# A nanobody interface on an ATP-cone domain-containing protein

Target, an ATP-cone domain-containing protein from the Microgenomates group: MVKDPPSRKATEGKEGGEKMADLQVQKKDGRLEAFDRSKILNGLIKSGASATEAESVTSQVENWASTAAVNNVIKTADIRTKVLELLRSVNPTVTASFEAYRKPV

Starting binder, a nanobody: QVQLQESGGGLVQAGGSLRLSCAASGSISSTLYSGWYRQAPGKLRELVAAILSNGDTDYADSVKGRFTISRDNAKNTVYLQMNSLKAEDTAVYYCNALVPEGPGVRYYWGQGTQVTVSS

Here is the predicted structure of the unmutated complex.
């Protein structure tokens, strides 16, 4: 149940248990949402990253977020900054595309 | 909701081949990303192969040239053809899919199928 059944688990999260399931993202308006790696992966794919690039960056952000969070909360702006940092070392063209996107939703 | 079920695992001699299937409970034509991952005992789960909605594929370096991912939308199934298997390919293999859901996306995982390569 609750814990995120990353199925056989999270693997990279490294957490001994359900702790990752509680990681929350604070949006610009202060609202909290559960951390959802699929949004990061999707954004990278839409920006032109290859699947292995997108998965690598997503996993690194996920691992970083679990240690950077304060009381299991991390800000969405900090996640975006970390994604850009990792992307610049991987693919500058994808980085530019990622920076330019503003989600219409 | 989408449910994914892997099949096709088993015991095979080194050098042999297996084909894994990941059957989905609904249409996969809208899937943004489908991947095969594996996890060996004591190791973290790693990406093996992925196929994007536009058909582009990508592979981990350790399997390039030996494994091929493909998708059959009519059967709602993603496959992993594994050739020239090595002992280090022994792992539980999991499929996943990233699927649009409302204004967002959602990740679904299968339960895994064991592949054991004997030397």
């Amino acid at each position: 149940m609750v814990k995120d059944p990353p199925s056989r688990k999270a693997t990279e999260g490294k957490e001994g248990g359900e702790k990752m399931a509680d990681l929350q993202v604070q949006k610009k308006d202060g609202r909290l949402e559960a951390f959802d790696r699929s949004k990061i992966l999707n954004g990278l794919i839409k920006s032109g990253a290859s699947a292995t690039e997108a998965e690598s960056v997503t996993s690194q952000v996920e691992n970083w977020a679990s240690t950077a969070a304060v009381n299991n909360v991390i800000k969405t702006a900090d996640i975006r900054t970390k994604v850009l940092e990792l992307l610049r070392s991987v693919n500058p063209t994808v980085t530019a595309s990622f920076e330019a996107y503003r989600k219409p939703v | 909701q989408v449910q994914l079920q892997e099949s096709g695992g088993g015991l095979v001699q080194a050098g042999g081949s297996l084909r894994l299937s990941c059957a989905a409970s609904g249409s996969i034509s809208s899937t943004l990303y489908s991947g095969w991952y594996r996890q060996a005992p004591g190791k973290l789960r790693e990406l093996v192969a992925a196929i994007l909605s536009n058909g582009d594929t990508d592979y981990a370096d350790s399997v390039k040239g030996r494994f091929t991912i493909s998708r059959d939308n009519a059967k709602n199934t993603v496959y992993l053809q594994m050739n020239s298997l090595k002992a280090e390919d022994t792992a539980v293999y999991y499929c996943n899919a990233l699927v649009p859901e409302g204004p967002g996306v959602r990740y679904y995982w299968g339960q895994g199928t064991q592949v054991t390569v004997s030397s």

## The site

The site centers on a helical surface of the target, with R37, S38 and N42 toward one end, hydrophobic L41 and I45 in the middle, and S50, A51, T52 and E55 beyond. The binder meets it with all three CDRs and part of its framework. Numbering is sequential along each chain, not by an antibody scheme.

All structures here are models, and every effect on binding is a computed estimate, untested by experiment.

## CDR2 and the flanking loops

Step 1 combines Y33->M in CDR1 with D58->G in CDR2, and the predicted verdict is strongly unfavorable. Binder Y33 originally rests against target L41, I45 and A51, while binder D58 hydrogen bonds to target S50, T52 and the backbone at A51 and T52. The variant has no reliable modeled placement, and neither substitution can be singled out.

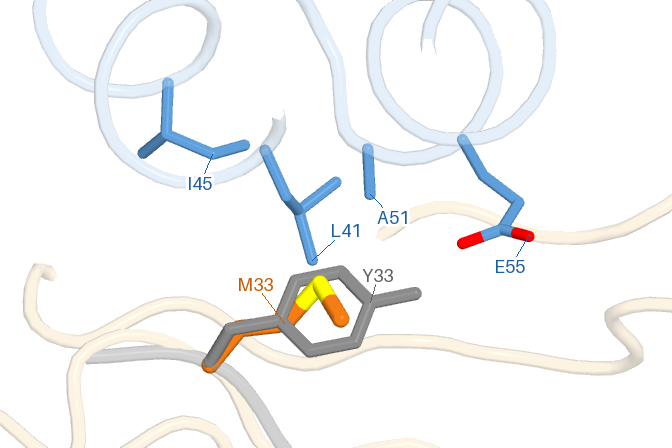
Y33->M overlaid on the earlier pose near target L41, I45, A51 and E55, with the old side chain gray, the new one orange and target residues blue. The close-ups each come from a single predicted structure, whose polar contacts are dashed; the discussion ignores those that don't recur across predictions.

Once D58->A and the CDR3 substitution Y107->E are made in step 2, the binder is expected to grip far more loosely. Alanine cannot make the aspartate's hydrogen bonds, and glutamate replaces a ring that lies against target R37, S38 and L41. No dependable complex emerges to separate their effects.

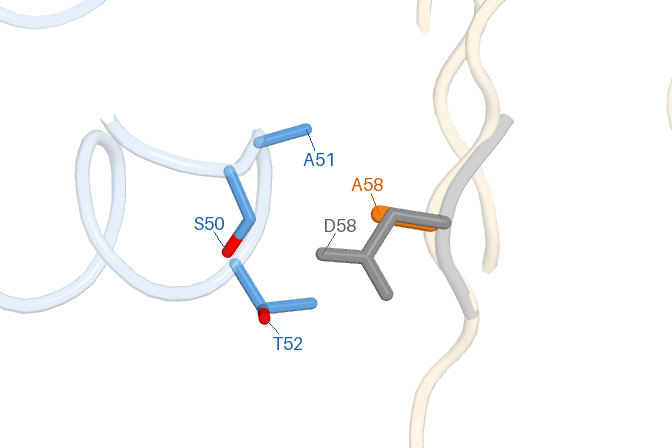
D58->A overlaid on the earlier pose beside target S50, A51 and T52.

Step 3 sets D58->E against the running best, and the variant is predicted to bind much more weakly. The charge is unchanged, yet docking becomes uncertain. One extra methylene may carry the carboxylate past its partners at target S50 to T52.

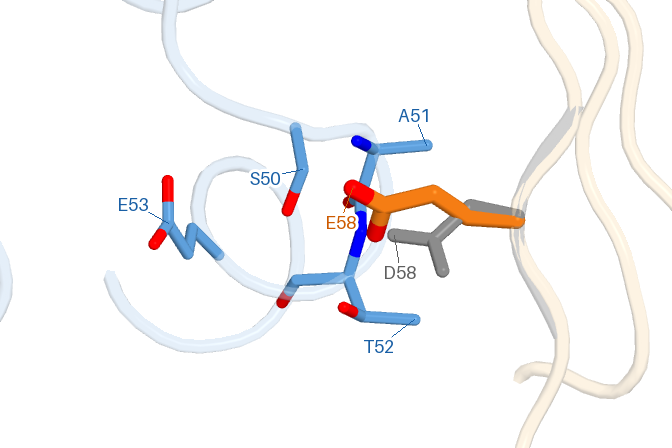
D58->E overlaid on the earlier pose near target S50 to E53.

Should step 4's G104->D be adopted in CDR3, the target is predicted to be held about equally tightly. The glycine has no steady contact, and the aspartate only grazes target K39 as the binder shifts. The opposite charges form no salt bridge, and the running best stays.

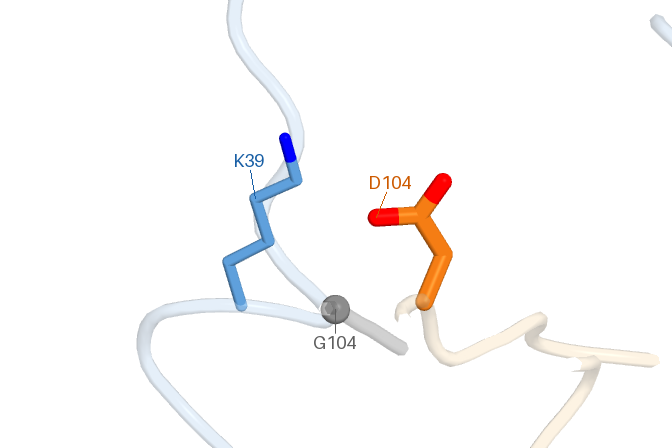
G104->D beside target K39.

With L52->Y in CDR2, step 5 is expected to fall far short of the running best. Binder L52 sits against target I45, while the tyrosine variant cannot be placed with confidence. A large ring may not fit this aliphatic contact.

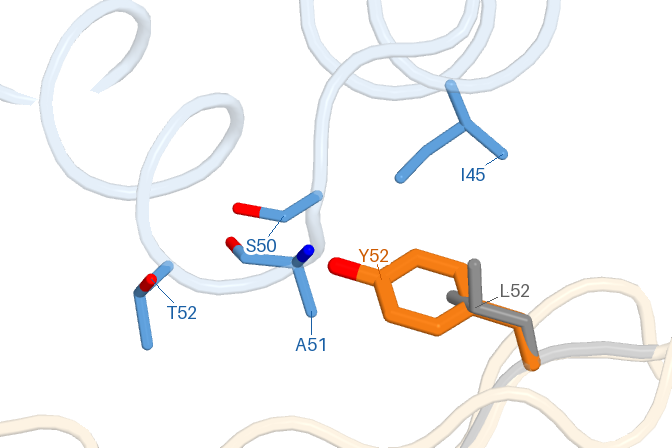
L52->Y overlaid on the earlier pose near target I45, S50, A51 and T52.

After D58->G alone in step 6, the binder is predicted to bind much as before. The hydrogen bonds vanish, and glycine only brushes target A51 and T52. The binder resettles, with its L52 taking over from Y33 against target A51. Having no side chain may permit an adjustment that glutamate does not. The running best keeps D58.

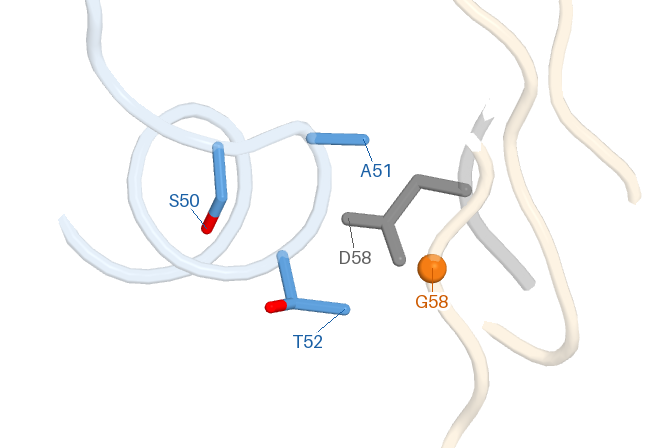
D58->G beside target S50, A51 and T52.

## Across the central helix

For V105->K in CDR3, step 7's computed verdict is strongly unfavorable. The valine lies against target S38 and N42, but the lysine variant finds no convincing position. A positive charge may be unwelcome so near target R37 and K39.

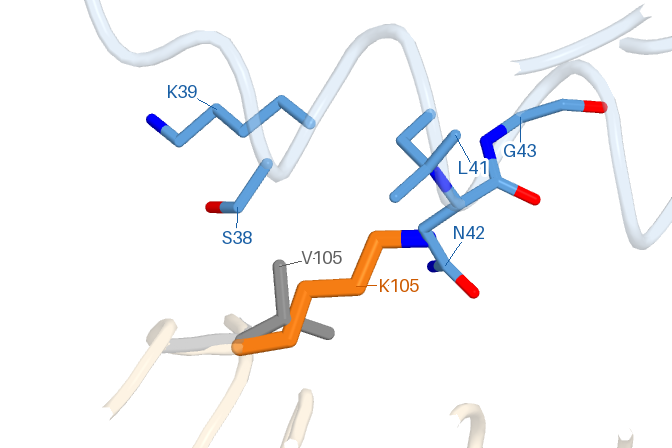
V105->K overlaid on the earlier pose near target S38, K39, L41 and N42.

Once step 8 introduces A50->W in CDR2, the modeled grip is far looser. Binder A50 makes only glancing contact with target A51, and tryptophan leaves the docking unresolved. The gap is probably too narrow for an indole ring.

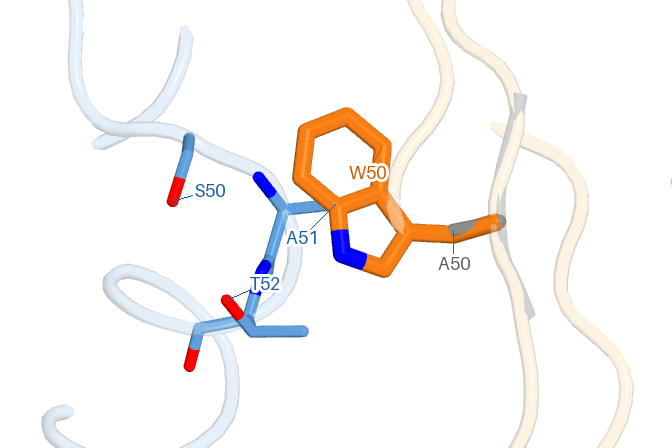
A50->W overlaid on the earlier pose beside target S50, A51 and T52.

Step 9 compares Y33->V with the running best, and predicted binding is much weaker. No trustworthy complex forms in the model. Valine is hydrophobic, but it may be too short to reach the target patch of L41, I45 and A51 that tyrosine covers.

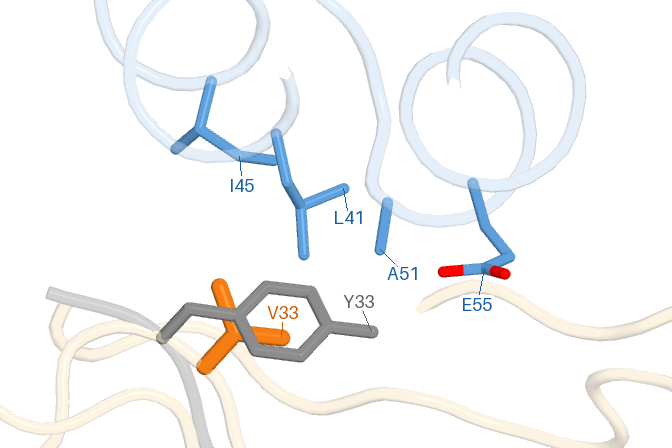
Y33->V near target L41, I45, A51 and E55.

Should L52->I and D58->Y be adopted together, as in step 10, the expected hold is far weaker. One changes the branching against target I45, and the other puts a ring in place of the carboxylate at target S50 to T52. Without a credible placement, their shares of the loss are unknown.

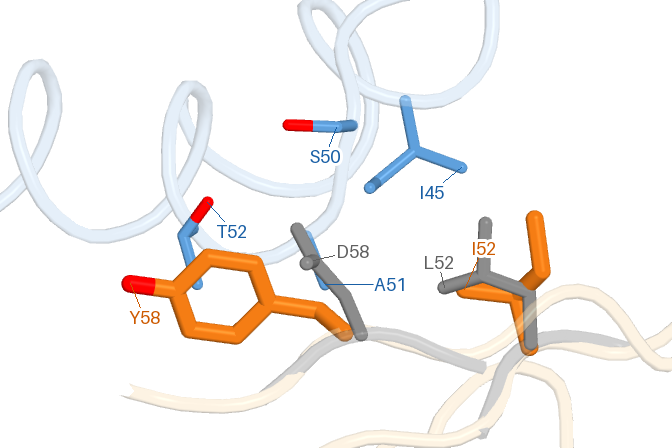
L52->I and D58->Y overlaid on the earlier pose near target I45, S50, A51 and T52.

With L32->S in CDR1, step 11 is predicted to track the running best closely. Serine turns a faint contact with target N42 into a hydrogen bond. As the binder shifts, its L47 and D58 settle against target A51, while its Y107 loses close packing with target R37. These changes may cancel, and the starting design remains the running best.

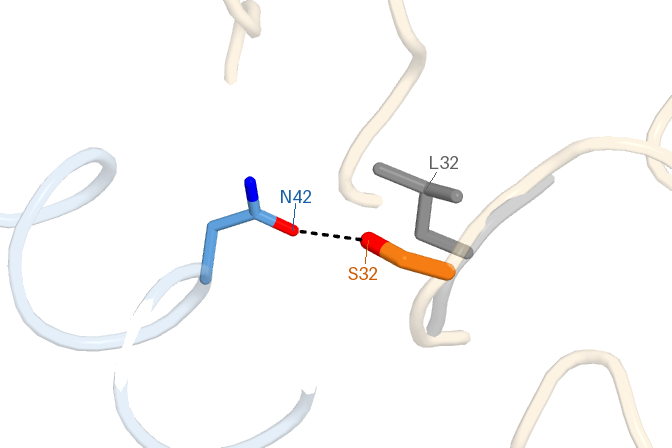
L32->S beside target N42.

## CDR3 at the R37 end

After Y107->E alone in step 12, the binder is predicted to bind far more tightly. The tyrosine hydrogen bonds to target R37 and lies against R37, S38 and L41. Glutamate gives up the latter two but stays against R37 and forms a salt bridge with it, while a shift brings binder L47 onto target A51. Charge pairing probably outweighs the lost ring contacts, which also casts suspicion on D58->A in step 2. This variant becomes the running best.

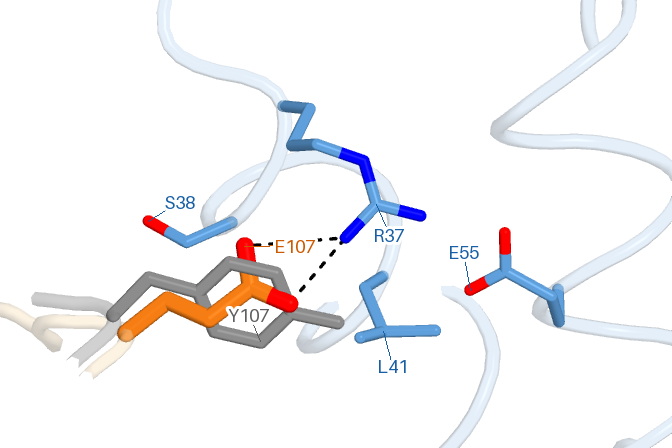
Y107->E near target R37, S38, L41 and E55.

Step 13 pairs Y59->F in CDR2 with the reversal E107->Y, and the predicted verdict is strongly unfavorable. Either ring at binder position 59 only skims target T52. The restored tyrosine touches target S38 and L41 but cannot form the salt bridge, and binder L98 loses its contacts with those two residues. Step 12 suggests the reversal matters most, though Y59->F is never tested alone.

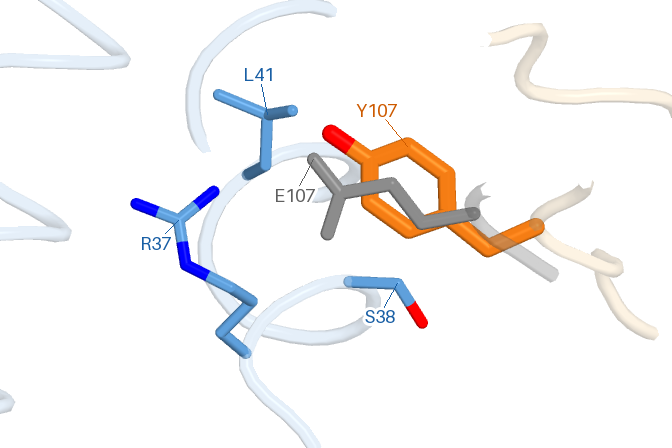
E107->Y beside target R37, S38 and L41.

Once L98->H is made in CDR3 in step 14, the binder is expected to grip more loosely. Leucine spans target S38, L41 and N42, whereas histidine keeps S38, hydrogen bonds to N42 and leaves L41. Binder L32 moves against target N42, I45 and K46, but binder V105 loses target S38 and the E107 salt bridge breaks. The new contacts apparently do not repay those losses, so L98 stays.

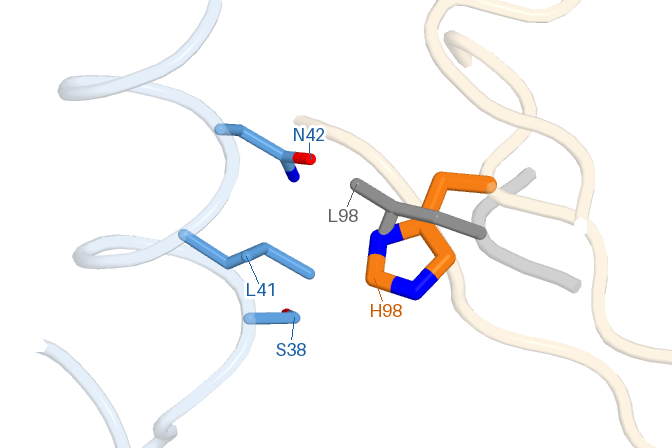
L98->H beside target S38, L41 and N42.

## CDR1 and its partner loops

Step 15 sets L32->H against the running best, and the variant is predicted to bind much more weakly. Leucine lightly touches target N42, but histidine hydrogen bonds to target R37 and E55 and leans on R37, with the binder in a different orientation altogether. These bonds therefore belong to another, apparently poorer, arrangement.

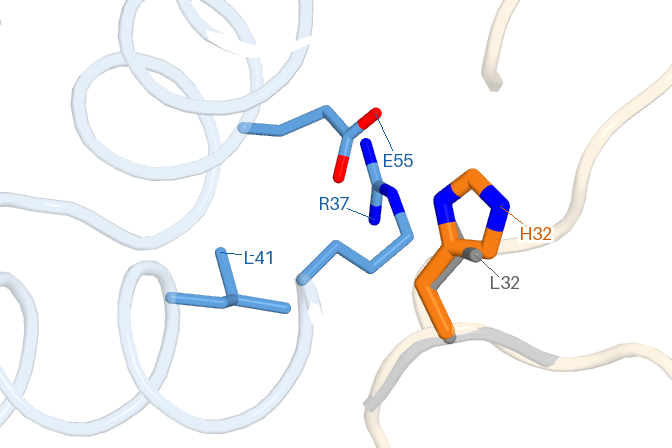
L32->H near target R37, L41 and E55, with the old binder overlaid on the new pose.

Should D58->S and V105->S be adopted in step 16, the modeled hold is far weaker. The pair removes the carboxylate at target S50 to T52 and shrinks the side chain facing target S38 and N42. Docking is too uncertain to show which matters more.

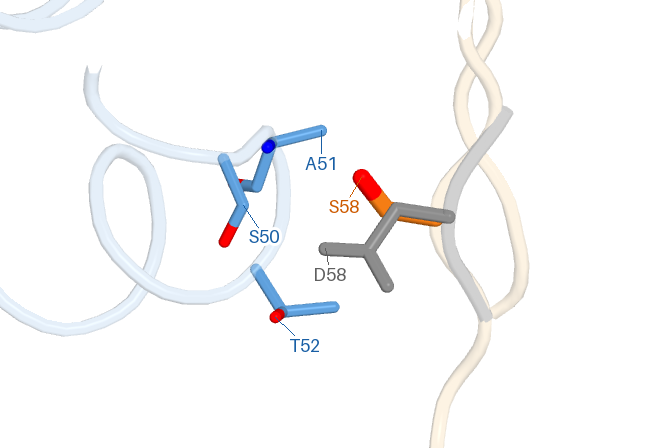
D58->S overlaid on the earlier pose beside target S50, A51 and T52.

With Y33->N and E107->G, step 17 is expected to underperform the running best by a wide margin. A short polar residue replaces the ring at target L41, I45 and A51, and glycine cannot pair with target R37. Either could explain why no reliable complex appears.

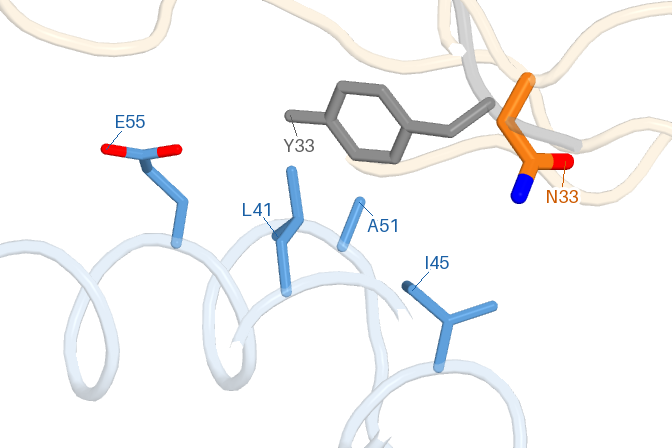
Y33->N overlaid on the earlier pose near target L41, I45, A51 and E55.

After Y33->M and V105->Q in step 18, the binder is predicted to bind more tightly. Methionine keeps the tyrosine's contacts with target I45 and A51 but releases L41. Glutamine keeps the valine's contacts with target S38 and N42, hydrogen bonds to both and reaches target K39. A shift also seats binder L32 against target N42, I45 and K46. An uncharged amide plausibly suits this polar spot, but the gain belongs to the pair, and both are kept.

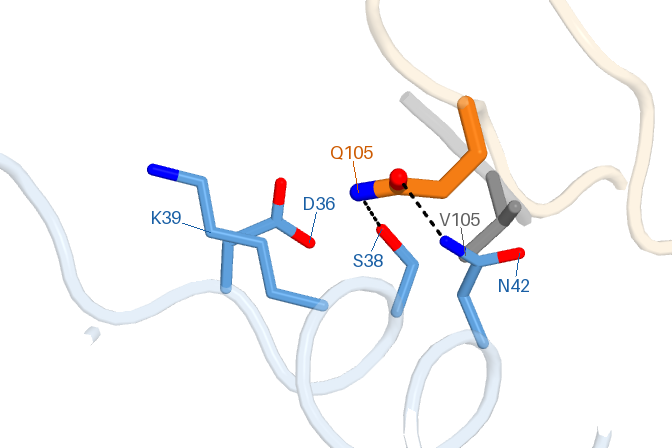
V105->Q among target D36, S38, K39 and N42.

## The whole interface

The best design overall carries Y33->M, V105->Q and Y107->E. Its interface is modeled with confidence, and it is predicted to bind far better than the start.

Final binder: QVQLQESGGGLVQAGGSLRLSCAASGSISSTLMSGWYRQAPGKLRELVAAILSNGDTDYADSVKGRFTISRDNAKNTVYLQMNSLKAEDTAVYYCNALVPEGPGQREYWGQGTQVTVSS

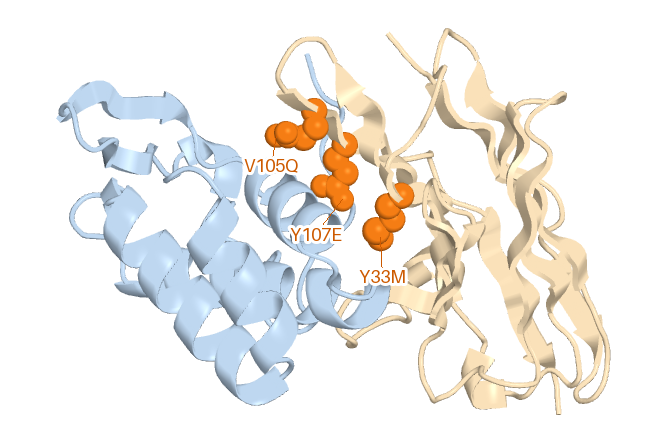
The final complex, with the target pale blue, the binder pale orange and the side chains that differ from the start as orange spheres.

The predictions most clearly favor an acidic residue at binder position 107, paired with target R37. At binder position 105 they favor glutamine against target S38 and N42, at least alongside M33, and disfavor lysine. The hydrophobic middle of the target appears to want a long side chain at binder position 33, leucines at 52 and 98, and a small residue at 50.

Aspartate remains the choice at binder position 58, facing target S50 to T52, although glycine is tolerated in the starting design. In the binder's framework, Y37 hydrogen bonds to target E55 and L47 covers target A51, T52 and E55, but neither is varied here.

The models argue against bulky rings at binder positions 50 and 52, valine at 33, glutamate at 58, and histidine at 32 or 98. A new hydrogen bond alone does not ensure better predicted binding, especially when the pairing with target R37 is lost.